Student: How does a small binder cover a surface where oily aromatic rings lie among charges of both signs? That is the problem at this site on a bacterial DUF7768 domain-containing protein.

The target is: MVKRNLKCAGKVVFAALSKRNFYLREYIVKFILEKGGTPMCAFMMYSYFLLDTVDRKKLIDANNDLIRRSDELWVFGEITEGVEKEIELAKKLGQPIKYFDINEVIKSH

The starting minibinder, 63 residues long, is: PTLSPKDQAILDELLYFADISAEKYRESAASGGPGSADMARFAGADYDAAMDKAEDLVRRKLN

Predicted structure:
Amino acid sequence: MVKRNLKCAGKVVFAALSKRNFYLREYIVKFILEKGGTPMCAFMMYSYFLLDTVDRKKLIDANNDLIRRSDELWVFGEITEGVEKEIELAKKLGQPIKYFDINEVIKSH
Amino acid sequence: PTLSPKDQAILDELLYFADISAEKYRESAASGGPGSADMARFAGADYDAAMDKAEDLVRRKLN
Repeated sequence: MVKRNLKCAGKVVFAALSKRNFYLREYIVKFILEKGGTPMCAFMMYSYFLLDTVDRKKLIDANNDLIRRSDELWVFGEITEGVEKEIELAKKLGQPIKYFDINEVIKSH
Repeated sequence: PTLSPKDQAILDELLYFADISAEKYRESAASGGPGSADMARFAGADYDAAMDKAEDLVRRKLN
């Protein structure tokens, strides 16, 4: 029997969440990991607080590059304008999109 | 002296984020549900970070 690590070839998942759920970013990352995904969370990588030191267009471009490098987009909670733009990009890329109520994340902790 | 329009927009966004974080702190602290203490701590830390950034922006830009 050939040993295969099919779970390790799993999906890279972009975590789409609004500022209102920013405080739950670690819970969201944990939720994705527990479902077998590899999370990419812009709020963990590019702190919201770079706004005063890095041009906003560069931050948006970097965020979009993370989406392009992801296999799927997972949406957590309410869909705000920023999240809608991320959904539209994922649709253009043909990426699977999954939607989760924020309470699913909270209950898993 | 006053902030440029760009810097004012950044400050407004930091203060809005602080307001959101304060709201989530109060909601979490009042809920008593699973994880409420952790969620309150997370939101409180986010509030403090947003306010620190806002104060730093003002200090750097109005001197």

Tutor: It has to bury the rings while leaving the charges with water or a suitable partner. Every structure and outcome here is computed rather than measured. Each design is compared with the template, meaning the best so far.

Student: True or false: F17N/A50M/R60Q would outperform the starting template.

Tutor: False, it is predicted to underperform, and no reliable binding pose emerges. In the template, F17 on helix 1 rests against target F22, Y48 and F49. On helix 2, A50 grazes target F49 and R60 forms a salt bridge with target D52. Losing the ring or the charge could matter, but the three effects cannot be separated.

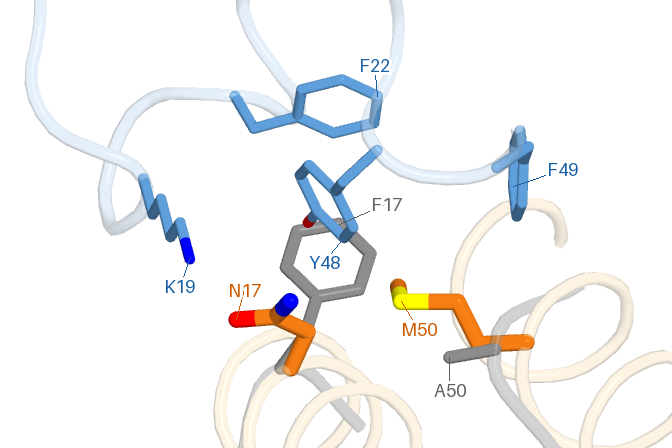
F17N/A50M near target K19, F22, Y48 and F49, with old side chains gray, new ones orange and target residues blue. Here and below, any dashes link polar atoms that lie close in one sampled model; the discussion ignores those that don't recur across predictions.

Student: How would binding shift with D38M?

Tutor: It is predicted to weaken greatly. D38, on helix 2, only brushes target Y27, yet with methionine the binder's placement becomes uncertain. So slight a contact does not explain the loss.

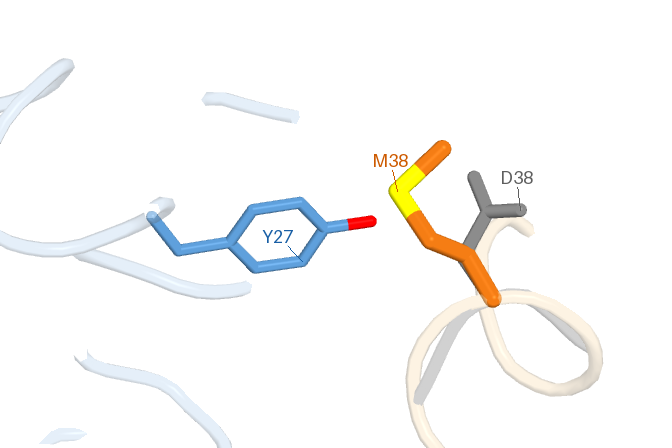
D38M beside target Y27, overlaid on the template's pose.

Student: Does E13Y weaken or strengthen the grip?

Tutor: It sharply weakens the predicted grip, leaving no dependable pose. E13, on helix 1, forms salt bridges with target K19 and R56 and lies against target L51. A bulky, neutral tyrosine presumably cannot replace an acid between positive groups.

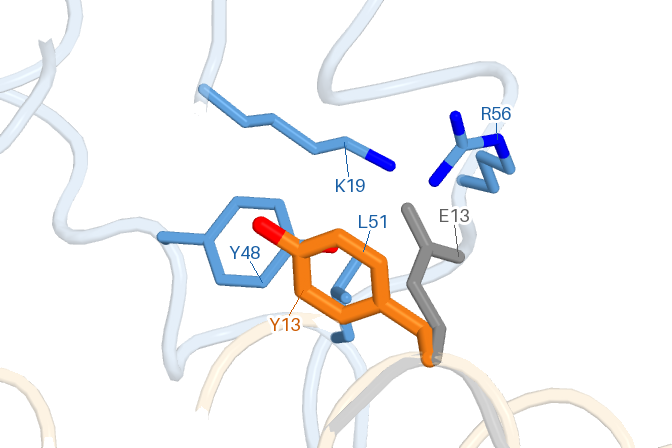
E13Y near target K19, Y48, L51 and R56, overlaid on the template's pose.

Student: True or false: D46E would beat the template.

Tutor: False, it is predicted to do far worse, with no clear pose. D46, on helix 2, touches target F22 and pairs with target R25. Glutamate keeps the charge but adds a methylene group, which suggests that reach matters here.

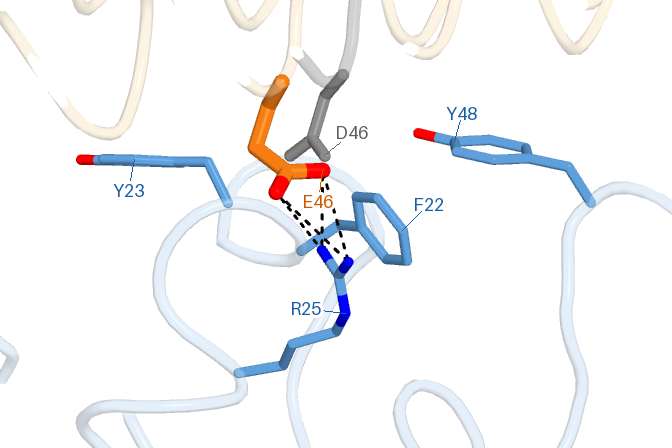
D46E with target F22, Y23, R25 and Y48.

Student: What would A50I do to binding?

Tutor: Modelled binding falls steeply. A50 sits on helix 2, just within reach of target F49, and the isoleucine design cannot be placed reliably. Perhaps there is too little room for a branched side chain.

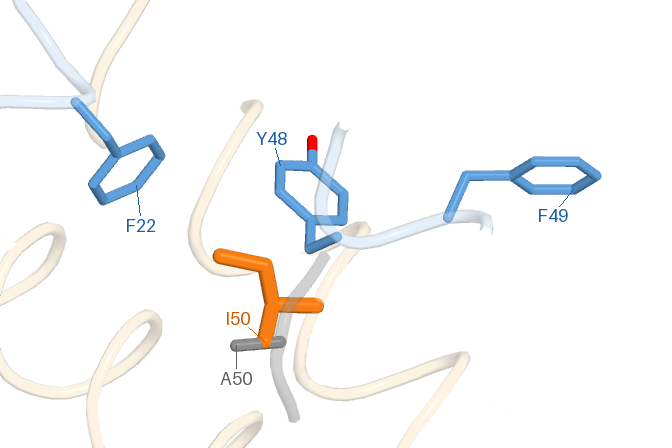
A50I with target F22, Y48 and F49.

Student: Would G35H loosen or tighten the hold?

Tutor: It greatly tightens the predicted hold, and this design becomes the template. G35, in the binder's loop, scarcely reaches target Y27. Histidine hydrogen-bonds to that tyrosine and to the backbone of target I106, while packing against target I106 and H109. These gains apparently outweigh the loss of the salt bridge from binder E13 to target R56.

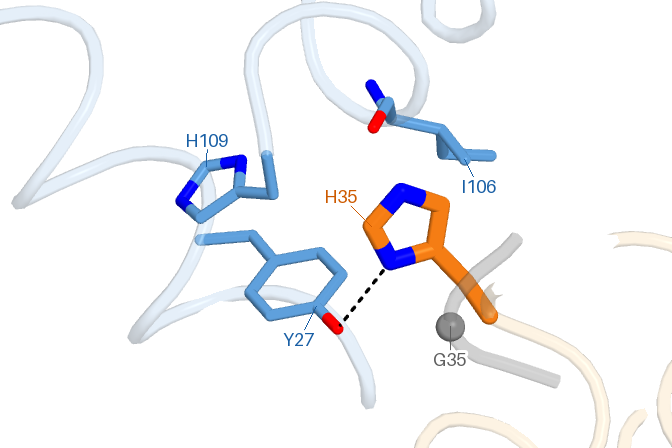
G35H with target Y27, I106 and H109.

Student: True or false: M39Y would improve on this new template.

Tutor: False, predicted binding is far weaker. M39, on helix 2, nestles against target L24 and I106. Tyrosine also reaches target Y23 and Y27, but binder H35 loses its hydrogen bond and packing with target I106, and binder D46 loses contact with target Y23. The rigid ring seems to gain contacts at its neighbours' expense.

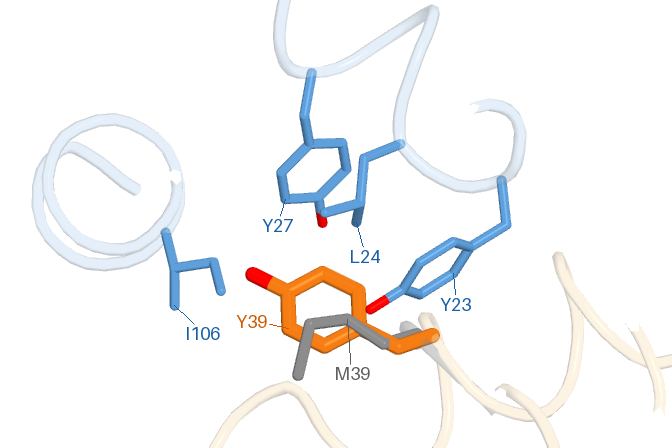
M39Y with target Y23, L24, Y27 and I106.

Student: How would binding respond to I10T/I20Y/D46M?

Tutor: It is expected to weaken severely, and the pose is unresolved. On helix 1, I10 skims target D52 and I20 lies along target K19 and R20. Binder D46 meets target F22 and Y23 and pairs with target R25. Methionine cannot make that salt bridge, a plausible cause, though either other mutation could contribute.

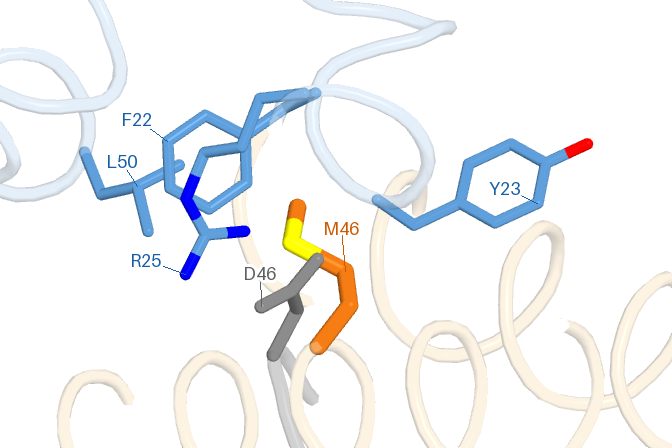
D46M with target F22, Y23, R25 and L50.

Student: Is the grip weaker or stronger with F17S?

Tutor: Far weaker in the prediction, with no trustworthy pose. In this template, binder F17 leans on target F22 and Y48. Small, polar serine probably leaves those rings without a hydrophobic partner.

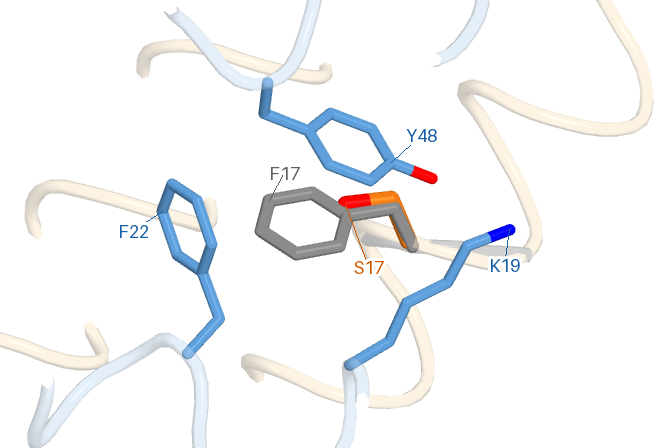
F17S near target K19, F22 and Y48, overlaid on the template's pose.

Student: True or false: K53M would bind better than the template.

Tutor: False, it is predicted to bind far worse. At this helix 2 position, both lysine and methionine lie against target F49, so the contacts do not explain it. Charge may matter, since K53 pairs with target D52 in the starting design.

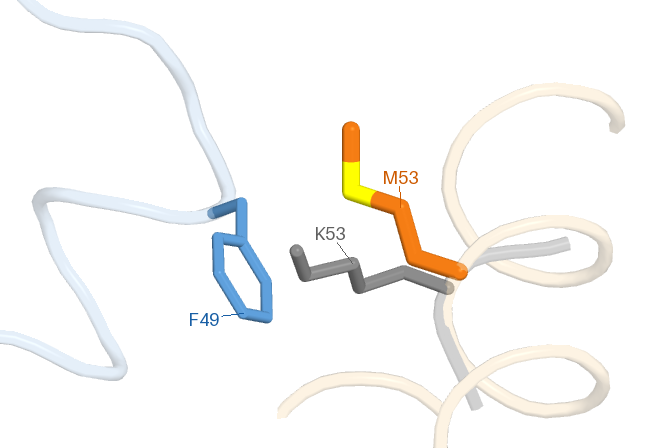
K53M beside target F49.

Student: How would binding change if the binder took on L14Y/I20L/F42L?

Tutor: It is predicted to strengthen, and all three mutations enter the template. L14, on helix 1, touches target F49. Tyrosine packs against target F49, L51 and D52, hydrogen-bonding to their backbone and to the D52 side chain. Binder position 20 keeps its contacts with target K19 and R20, while position 42, on helix 2, keeps target Y27 but gives up target Y23.

Elsewhere, binder F17 gains contact with target K19, and binder H35 now packs against target Y27 as binder D38 takes over the hydrogen bond to it. Y14 looks the likeliest contributor, since a ring with a hydroxyl suits an exposed loop, but it is not tested alone.

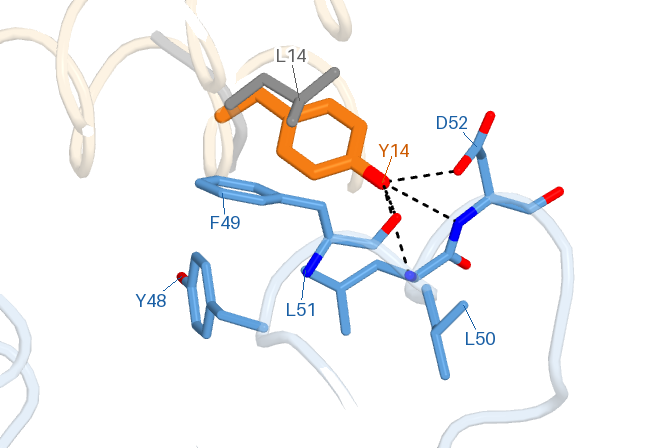
L14Y with target Y48, F49, L50, L51 and D52.

Student: True or false: E13Y/E23Q/L42W would outperform that template.

Tutor: False, it is computed to fall far behind, without a reliable pose. Binder E13 pairs with target K19, hydrogen-bonds to target Y48 and touches target L51. E23, also on helix 1, pairs with target R20, and binder L42 rests on target Y27. Removing both acids probably hurts, and E13Y has already fared badly alone. Tryptophan's share is unknown.

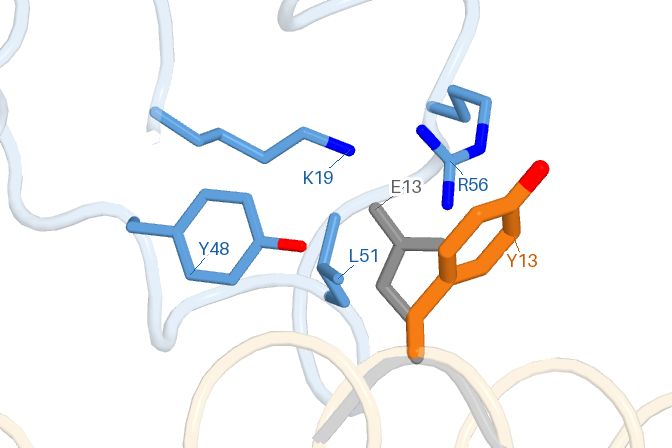
E13Y with target K19, Y48, L51 and R56, superimposed on the template's pose.

Student: Where would E13R/Y14Q/L42N take binding?

Tutor: Far down, by prediction. Binder R13 has no stable target contact, perhaps because target K19 repels it. Q14 keeps only a hydrogen bond to target D52 from the tyrosine's network, and N42 merely brushes target Y23 and Y27. Binder I10 also loses target L51, and binder A49 and A50 lose target F49. No single mutation can be blamed.

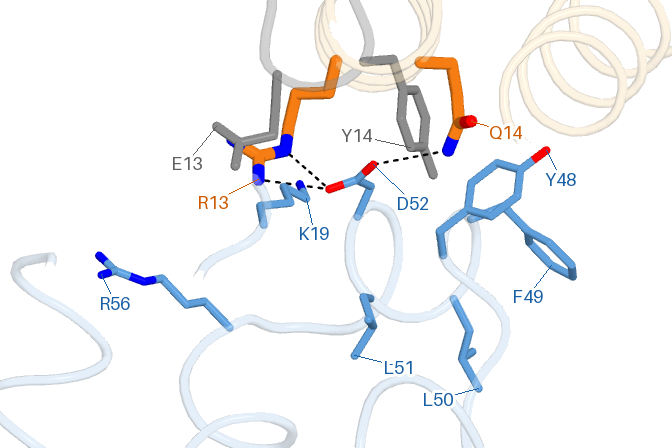
E13R/Y14Q with target K19, Y48, F49, L51, D52 and R56.

Student: Does E13V/F17W/D46I strengthen or weaken the hold?

Tutor: It greatly weakens the modelled hold, leaving the pose in doubt. The binder loses the acids that pair with target K19 and R25. Tryptophan also adds bulk where F17 fits against target K19, F22, Y48 and F49. Unpaired charges, crowding or both could be responsible.

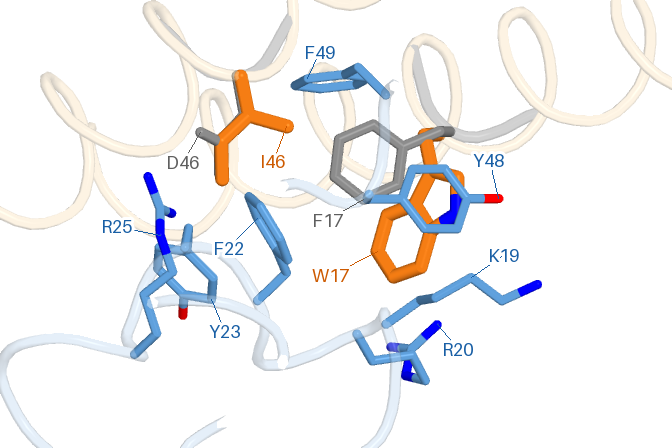
F17W/D46I near target K19, F22, Y23, R25, Y48 and F49, overlaid on the template's pose.

Student: True or false: L42R would surpass the template.

Tutor: False, it is predicted to do far worse. Arginine keeps leucine's contact with target Y27 and adds a salt bridge to target E26, while binder K24 is no longer close to the like charge of target R20. These changes look helpful and do not explain the result. A new salt bridge is no guarantee of a better design.

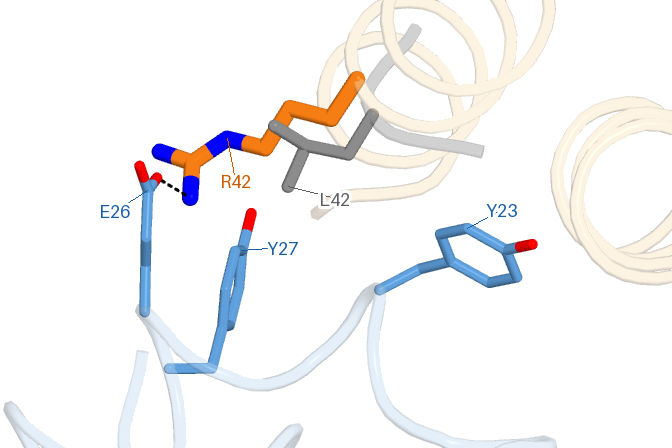
L42R with target Y23, E26 and Y27.

Student: How would Y16D/F17L/L20I shift binding?

Tutor: It is expected to strengthen, and this becomes the template. Y16, on helix 1, hardly meets target K19, whereas aspartate forms a salt bridge with it. Binder L17 gives up that lysine but still covers target F22, Y48 and F49. Position 20 returns to isoleucine, still against target K19 and R20. Binder M39 loses target Y23, and binder A50 loses target F49. The added charge pair may drive the gain, though it is not isolated.

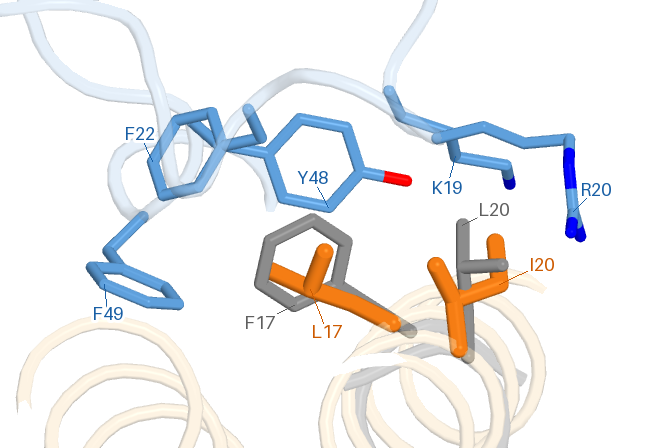
F17L/L20I with target K19, R20, F22, Y48 and F49.

Student: On this template, does L42R weaken or strengthen the grip?

Tutor: It greatly weakens the predicted grip again, this time without a dependable pose. Binder L42 lies against target Y27, and the two results suggest that this spot suits a hydrophobic side chain better than a long, charged one.

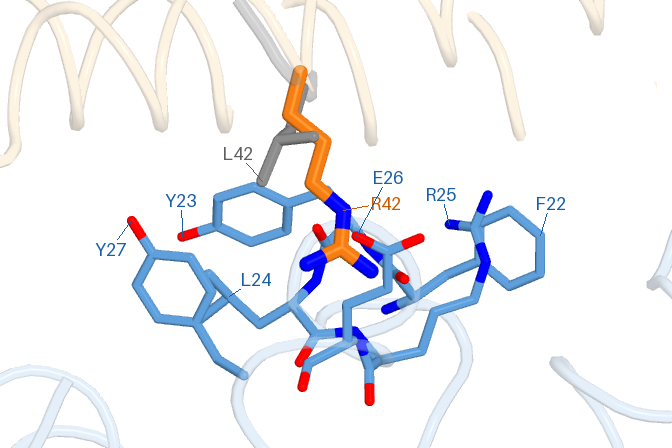
L42R near target Y23, E26 and Y27, overlaid on the template's pose.

Student: True or false: E13D/H35R/K53R would outperform the template.

Tutor: False, the two are predicted to roughly tie, so the template stays. Binder D13 preserves the contacts with target K19, Y48 and L51, and R53 preserves those with target F49 and D52. Binder R35 gives up target Y27 and I106 but stays against target H109 and hydrogen-bonds to its backbone. Binder Y14 loses its hydrogen bond to the backbone of target L51. The set seems tolerated, although gains and losses could be cancelling.

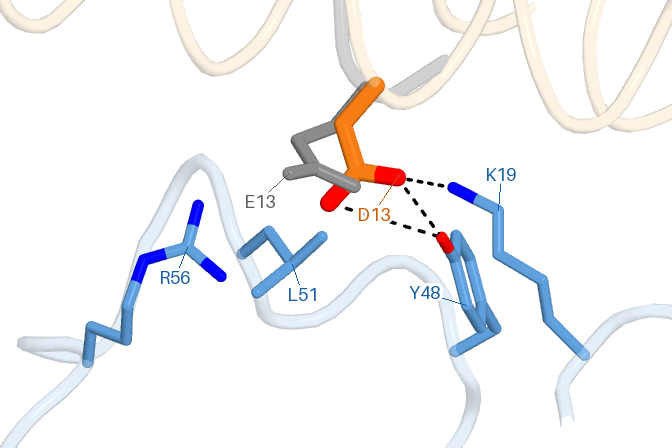
E13D with target K19, Y48, L51 and R56.

Student: Which design is best overall?

Tutor: The one carrying L14Y/Y16D/F17L/G35H/F42L relative to the start. It is predicted to bind far better than the starting design, with a confidently modelled interface.

Its sequence is: PTLSPKDQAILDEYLDLADISAEKYRESAASGGPHSADMARLAGADYDAAMDKAEDLVRRKLN

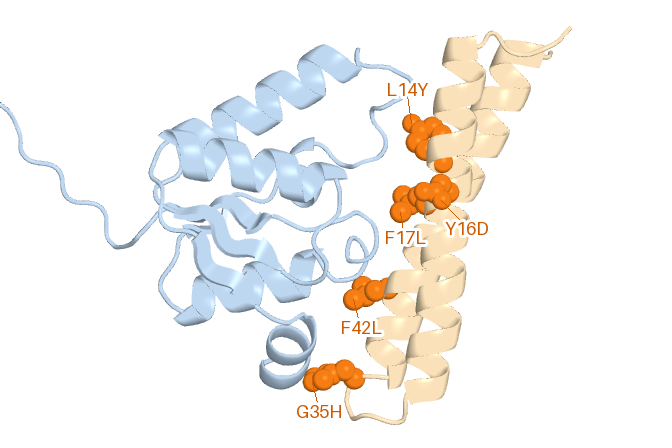
The whole final complex, with the target pale blue, the binder pale orange and side chains that differ from the start as orange spheres.

Student: What does this target want from a binder?

Tutor: The predictions favor hydrophobic packing bordered by matching charges. On helix 1, that means acids at 13 and 16 for target K19 and at 23 for target R20, with an aliphatic residue at 20 alongside. They favor tyrosine at 14 for the target loop from F49 to D52, and leucine or phenylalanine at 17 for the aromatic patch. In the binder's loop, histidine at 35 gives the only gain traced to a single mutation.

On helix 2, they favor aspartate at 38 and a hydrophobic residue at 42 beside target Y27, flexible methionine at 39, short aspartate at 46 for target R25, small alanine at 50, and positive side chains at 53 and 60 near target D52. The preferences at 14, 16, 20, 23 and 60 are less certain, as they rest on contacts and combined mutations.

The predictions argue against removing the charges at 13, 38, 46 or 53, lengthening the acid at 46, adding bulk at 39 or 50, and placing serine at 17 or arginine at 42.